Biochemist: The target is tubulin-specific chaperone A from Yarrowia: MPSQIKIKTSALGRLIKEEKLYKQETAEQAARVEKMKANGEDEYDIKKQIEVLKDTEQMVPVMRKKIDEMKASLEGILVSMRRILGGRLGGKVTPPLVLGMKLMKR

The starting nanobody, numbered sequentially, is: EVQLVESGGGVVQPGGSLRLSCAASGFTISKNEMYWYRQAAGIERELIAAIINPDLILYVDSVKGRFTISRDNSENTMYLQMNSLRAEDTGLYYCARKVPYVTPTGRFRGYDSWGQGTLVTVSS

Modelled complex:
Amino acid sequence: MPSQIKIKTSALGRLIKEEKLYKQETAEQAARVEKMKANGEDEYDIKKQIEVLKDTEQMVPVMRKKIDEMKASLEGILVSMRRILGGRLGGKVTPPLVLGMKLMKR
Amino acid sequence: EVQLVESGGGVVQPGGSLRLSCAASGFTISKNEMYWYRQAAGIERELIAAIINPDLILYVDSVKGRFTISRDNSENTMYLQMNSLRAEDTGLYYCARKVPYVTPTGRFRGYDSWGQGTLVTVSS
Repeated sequence: MPSQIKIKTSALGRLIKEEKLYKQETAEQAARVEKMKANGEDEYDIKKQIEVLKDTEQMVPVMRKKIDEMKASLEGILVSMRRILGGRLGGKVTPPLVLGMKLMKR
Repeated sequence: EVQLVESGGGVVQPGGSLRLSCAASGFTISKNEMYWYRQAAGIERELIAAIINPDLILYVDSVKGRFTISRDNSENTMYLQMNSLRAEDTGLYYCARKVPYVTPTGRFRGYDSWGQGTLVTVSS
């Protein structure tokens, strides 16, 4: 269980980083397209860059959905561990993701 | 020189299966982000699936559970196993590599290689 938590937390971190990079790339490509329009560049060339923008931006919602799925999977594991630990520890319950981060640092 | 060659398309009935191949040369598939896209007539190219690293495979909702992306690093080939095919899966299927980004001021992006594609027709 702890090693599985570490594996899933690391994979989630990589995916969050990838989502951030794709969002940044999407913003940069959108700015490039707007600059091309402002400069009066060829409409065909602008259309091609819009296609690249659309290809890139399609990744963002897919990655967000995968992030949400991995969060839910990780939270499910942590809830199961909290029930086991909570029966022996008592007291206030730490949110699952905060508990998982604490366990990973150990 | 970078090349991607798609193959394995064909005509199949609804509910059928096909396995597409994407053979790569000029670069190593396992070191690159790899993608499957499809384009139906009159529609913009649609992302289907991606393999970003050994542990990170992404699918759009419309194919999730029916399509499986994989690779064979020894053959430098990526695959798309397509099961339970539907008429709306008809289209020209492309694989692509995303070029690694490099810049202090922005991200490098773009898909630097597209093949001719392989045609999948799902009809009764």

Structural biologist: All the structures and binding changes here are computational predictions, not observations.

Biochemist: The binder's Tyr111, in CDR3, rests against the target's Asp55. Is Tyr111→Arg better, worse or the same for binding?

Structural biologist: Worse, by prediction, with no reliable binding pose. Arginine might seem to suit an aspartate, but the ring's packing may matter more. The starting design stays the parent.

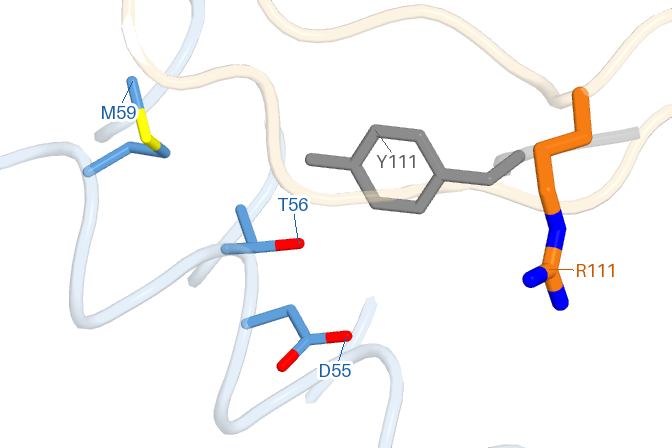
Tyr111→Arg, old side chain gray and new orange, with the target's Asp55, Thr56 and Met59 in blue. In every panel, a dashed line is a polar contact in that particular model; some don't hold up in repeat predictions, and the text doesn't count them.

Biochemist: The binder's Tyr59 grazes the target's Val62, and its Gly106 has no stable contact. What happens with Tyr59→Arg/Gly106→Leu?

Structural biologist: Predicted binding decreases. The complex is too uncertain to interpret, and neither change can be blamed alone.

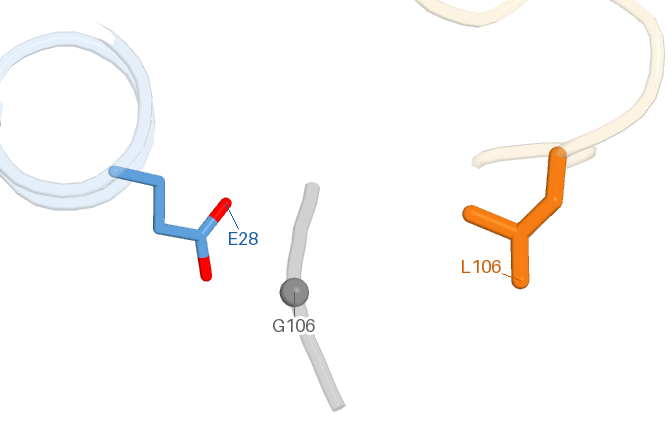
Gly106→Leu, placed on the parent's pose, with the target's Glu28.

Biochemist: Back to the ring against the target's Asp55: does the binder attach better after Tyr111→Thr?

Structural biologist: No, it is expected to attach less well, and its placement is unclear. Both replacements remove the aromatic ring, which probably helps this parent.

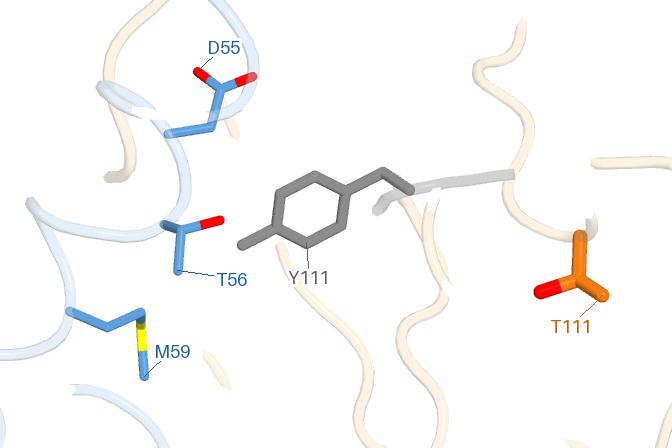
Tyr111→Thr on the parent's pose, with the target's Asp55, Thr56 and Met59.

Biochemist: Ala50 in CDR2 just reaches the target's Met59. True or false: with Ala50→Glu, the binder no longer binds as well as the parent.

Structural biologist: True, it is predicted to bind less well. No dependable pose emerges, but a larger, charged side chain plausibly fits badly beside hydrophobic methionine.

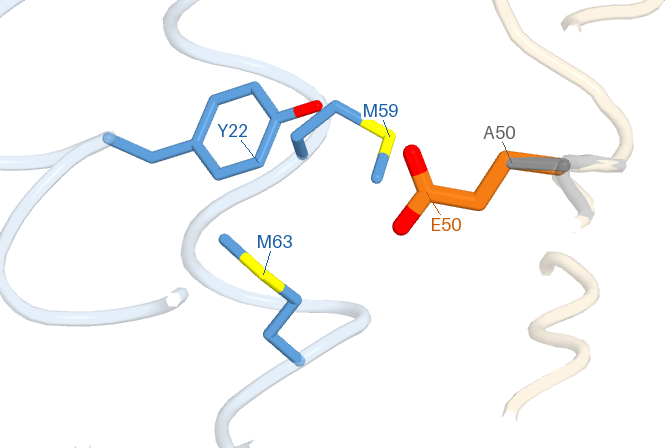
Ala50→Glu on the parent's pose, with the target's Tyr22, Met59 and Met63.

Biochemist: Leu56 in CDR2 lies against the target's Leu15. How does Leu56→Phe compare with the parent?

Structural biologist: Its modelled binding is worse, with no clear docking position. Phenylalanine is still hydrophobic, so its size or shape may be the difficulty.

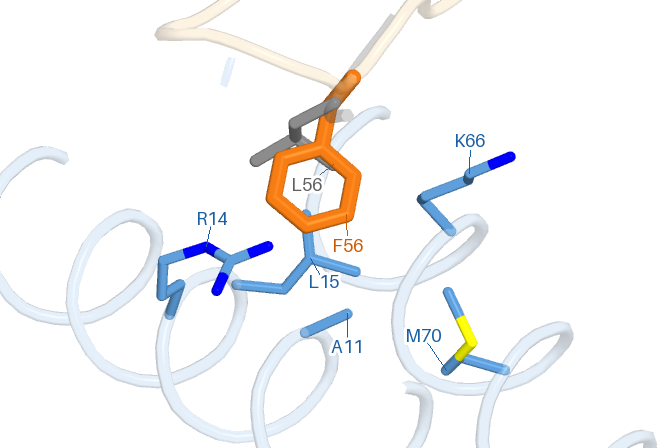
Leu56→Phe with the target's Ala11, Arg14, Leu15, Lys66 and Met70.

Biochemist: The binder's Leu58 meets the target's Val62 and Lys66, while Tyr101 in CDR3 has no regular partner. What does Leu58→Phe/Tyr101→Phe do?

Structural biologist: Computed binding decreases, and the arrangement is uncertain. A ring at 58 could crowd the interface, although this variant doesn't separate the two changes.

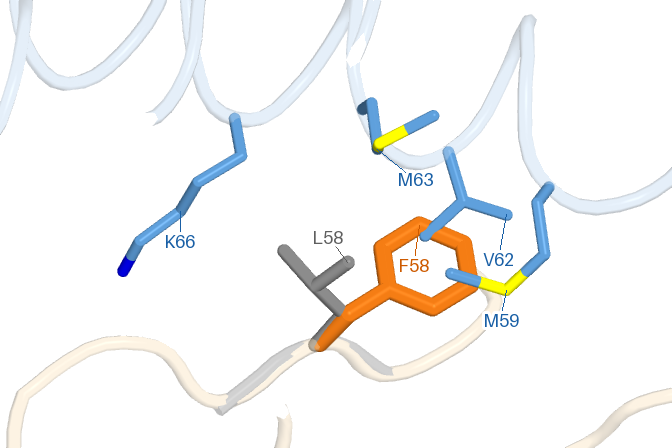
Leu58→Phe on the parent's pose, with the target's Met59, Val62, Met63 and Lys66.

Biochemist: Tyr35 in CDR1 hydrogen-bonds to the target's Tyr22 and touches its Met59, and Ile52 in CDR2 leans on its Glu18. Does Tyr35→Gln/Ile52→Leu attach better?

Structural biologist: No, less well in the prediction, without a trustworthy pose. Losing the ring or moving the branch point at 52 could each spoil the fit.

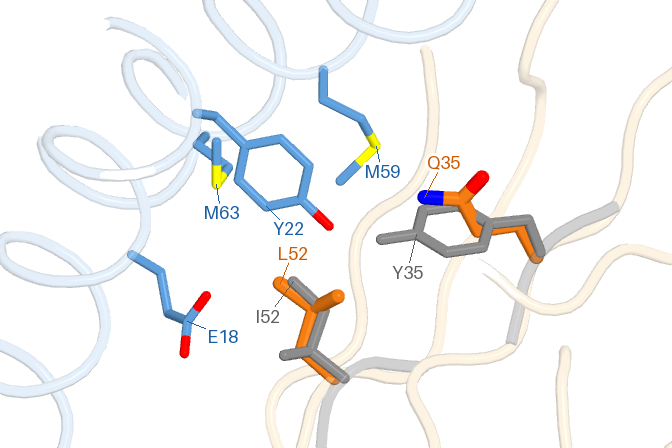
Tyr35→Gln/Ile52→Leu on the parent's pose, with the target's Glu18, Tyr22, Met59 and Met63.

Biochemist: Now the binder's Tyr59 alone, with its faint contact to the target's Val62. True or false: Tyr59→Ile binds less well than the parent.

Structural biologist: True, as modelled. The pose is unresolved, and so slight an original contact doesn't explain the loss.

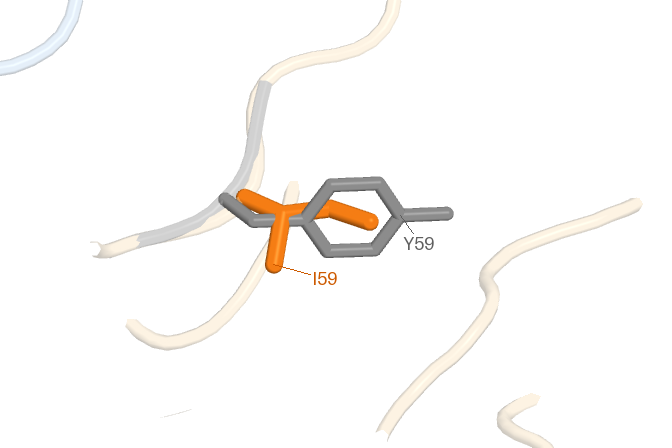
Tyr59→Ile on the parent's pose, with no target residue near enough to draw.

Biochemist: And Tyr59→Asp, at that same lightly touching position: better, worse or the same?

Structural biologist: About the same by prediction, so the parent stays. Aspartate still grazes the target's Val62, and the binder's Glu44 now meets the target's Lys54. Tyrosine apparently isn't essential here, though why aspartate fares better than isoleucine is unclear.

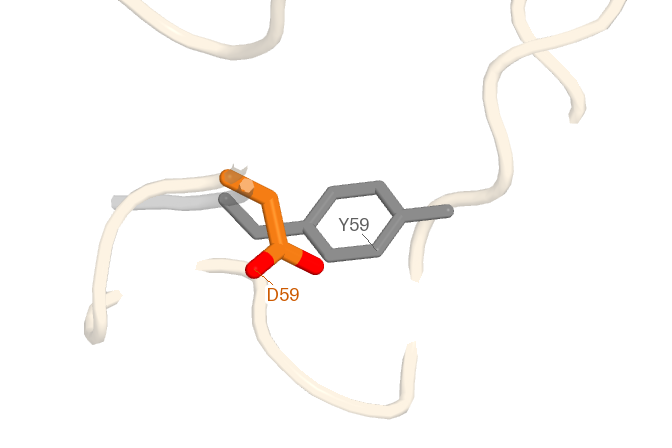
Tyr59→Asp, with no target residue near enough to draw.

Biochemist: Glu33 in CDR1 hydrogen-bonds to the target's Tyr22 and sits near its Glu18. What happens with Glu33→His?

Structural biologist: Predicted binding increases greatly, and this becomes the parent. His33 hydrogen-bonds to the target's Glu18 instead. The likely reason is that a favorable contact replaces repulsion between two carboxylates. Elsewhere, the binder's Leu56 gains the target's Arg14, while the binder's Arg109 and Tyr111 stop packing against the target's Glu25 and Asp55, respectively.

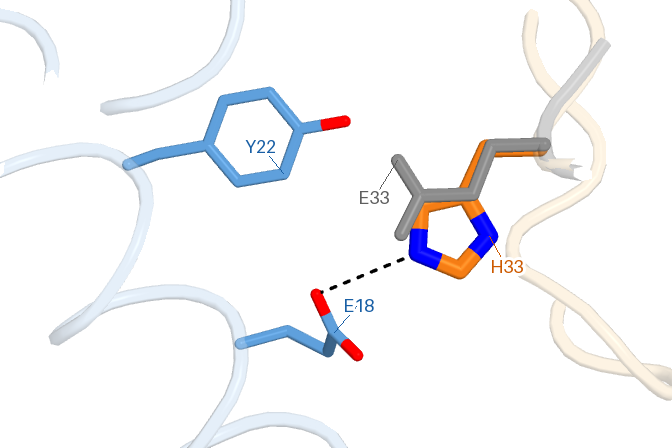
Glu33→His with the target's Glu18 and Tyr22.

Biochemist: The binder's Ile52 now contacts the target's Glu18 and Met59, and Val99 in CDR3 brushes the target's Glu25. Does Ile52→Thr/Val99→Ala attach better?

Structural biologist: No, it is predicted to attach far less well, with no convincing pose. Both side chains shrink, so lost packing at the interface or within CDR3 could be responsible.

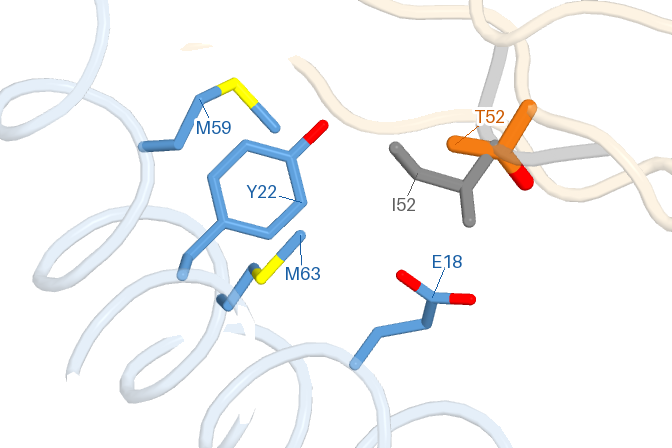
Ile52→Thr on the parent's pose, with the target's Glu18, Tyr22, Met59 and Met63.

Biochemist: In this parent, Tyr101 lies against the target's Gln29 and Arg32, hydrogen-bonding to the latter. True or false: Tyr101→His no longer binds as well.

Structural biologist: False; it is predicted to bind better and becomes the parent. His101 packs against the target's Glu25 and hydrogen-bonds to it. A smaller ring that can donate a hydrogen bond may suit this acidic stretch of helix.

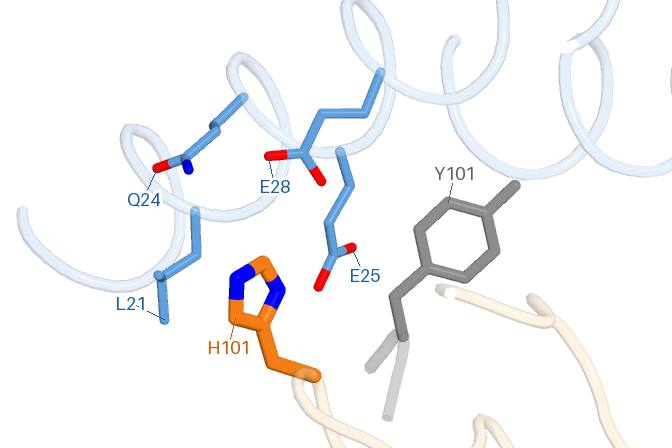
Tyr101→His, with the previous binder overlaid on the new pose, beside the target's Leu21, Gln24, Glu25 and Glu28.

Biochemist: The binder's own Asp55 forms a salt bridge with the target's Arg14, and Tyr59 still skims the target's Val62. Is Asp55→Asn/Tyr59→His better, worse or the same?

Structural biologist: Worse, as computed. Neither new residue holds a lasting contact. Neutral asparagine gives up the salt bridge, a plausible cause, but the change at 59 may contribute.

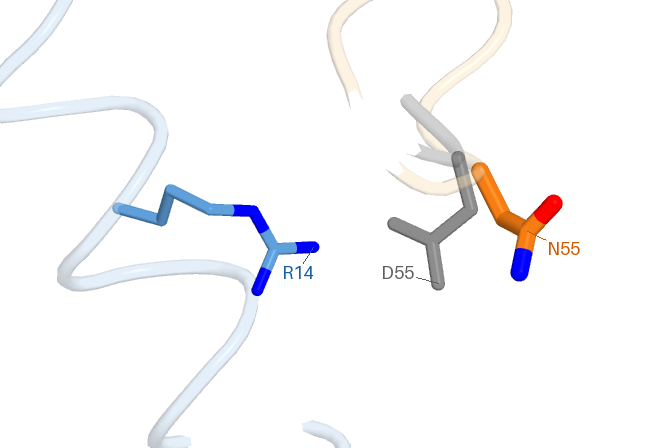
The binder's Asp55→Asn with the target's Arg14.

Biochemist: The binder's Tyr35 still engages the target's Tyr22 and Met59, and Leu58 the target's Val62 and Lys66. What happens with Tyr35→Phe/Leu58→Glu?

Structural biologist: Predicted binding falls sharply. Phe35 keeps the methionine contact but loses the hydrogen bond. Glu58 forms salt bridges with the target's Lys65 and Lys66, but leaves its Val62 and sits near its negatively charged Glu69. The pose shifts: among other rearrangements, the binder's Tyr37 moves from the target's Asp55 to Gln58, and the binder's Arg45 loses a backbone hydrogen bond. The new salt bridges seemingly cannot offset the combined disruption.

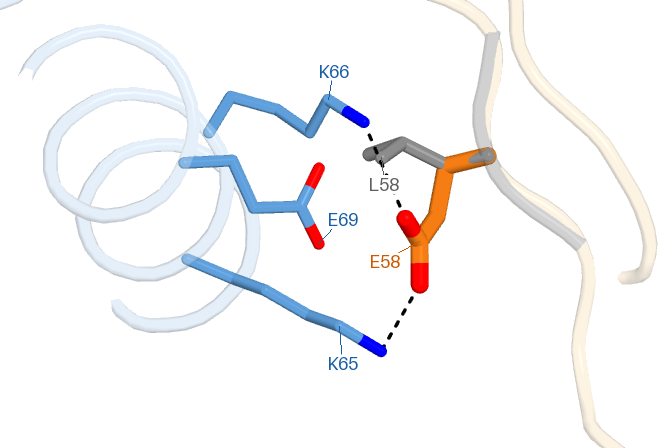
Leu58→Glu, with the parent overlaid on the new pose, beside the target's Lys65, Lys66 and Glu69.

Biochemist: In CDR3, Lys98 touches the target's Tyr22 and pairs with its Glu25, while Pro100 has no consistent contact. Does Lys98→Leu/Pro100→Thr attach better?

Structural biologist: No, about as before in the prediction, so the parent stays. Leu98 loses the salt bridge and only brushes the tyrosine, Thr100 finds no partner, and the binder's Ile52 and His101 lose some packing. New contacts may compensate: the binder's Arg109 pairs with the target's Glu18 and touches its Leu21, and the binder's Phe108 meets the target's Arg32.

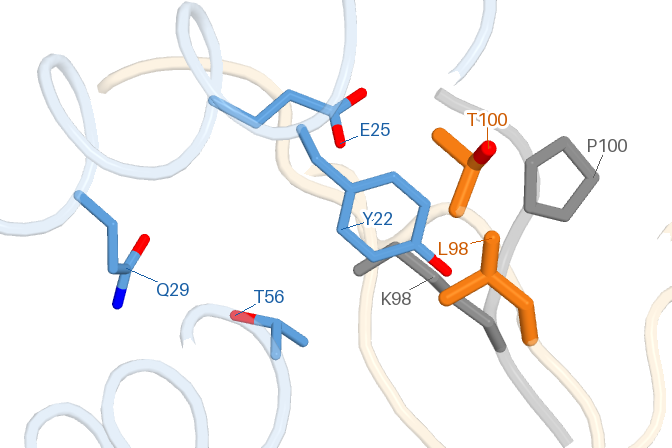
Lys98→Leu/Pro100→Thr with the target's Tyr22, Glu25, Gln29 and Thr56.

Biochemist: The binder's Leu56 now contacts the target's Arg14, Leu15 and Met70, and Val102 in CDR3 has no stable partner. True or false: Leu56→Ile/Val102→Lys no longer binds as well as the parent.

Structural biologist: False; modelled binding improves, and both changes are kept. Ile56 sits against the target's Ala11, Leu15 and Lys66, while Lys102 makes no persistent contact. Isoleucine's shape may fit this patch better, but neither change is tested alone.

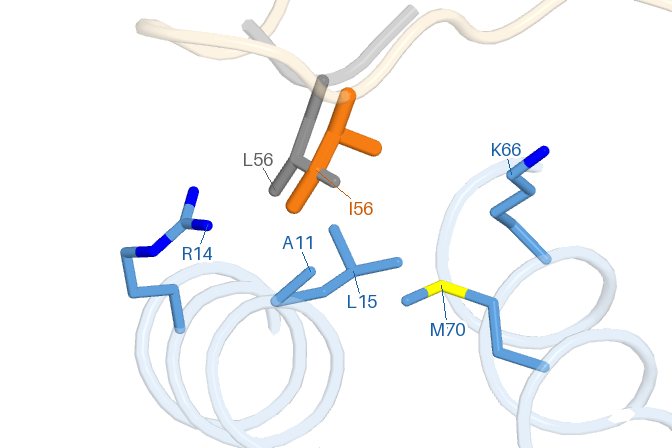
Leu56→Ile with the target's Ala11, Arg14, Leu15, Lys66 and Met70.

Biochemist: Which variant ranks highest overall?

Structural biologist: Glu33→His/Leu56→Ile/Tyr101→His/Val102→Lys, which has a confidently modelled interface and far better predicted binding than the start: EVQLVESGGGVVQPGGSLRLSCAASGFTISKNHMYWYRQAAGIERELIAAIINPDIILYVDSVKGRFTISRDNSENTMYLQMNSLRAEDTGLYYCARKVPHKTPTGRFRGYDSWGQGTLVTVSS

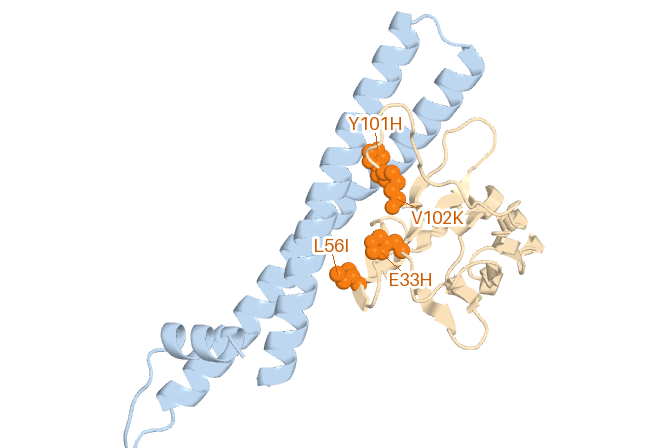
The final complex, target pale blue and binder pale orange, with side chains that differ from the start as orange spheres.

Biochemist: So what does this target want from a binder?

Structural biologist: The predictions favor hydrogen-bond donors facing its acidic helix. The binder's His33 meets the target's Glu18, and His101 ends up against the target's Glu25, hydrogen-bonded to Glu28. They also favor compact hydrophobic side chains in CDR2: Ala50, Ile52, Ile56 and Leu58, whose target partners include Met59, Glu18, Leu15 and Val62, respectively.

The binder's Tyr35 offers a hydroxyl to the target's Tyr22, while framework Tyr37, Arg45 and Leu47 hold the target's Asp55 and Gln58. The binder's Asp55, Asp61 and Lys64 supply opposite charges to the target's Arg14, Lys65 and Glu69.

The predictions argue against glutamate at binder positions 33 or 50, phenylalanine at 56, isoleucine at 59 and, at least in the starting design, arginine or threonine at 111. Less certainly, because those changes come in pairs, they disfavor replacing the binder's Tyr35, Ile52, Asp55 or Leu58.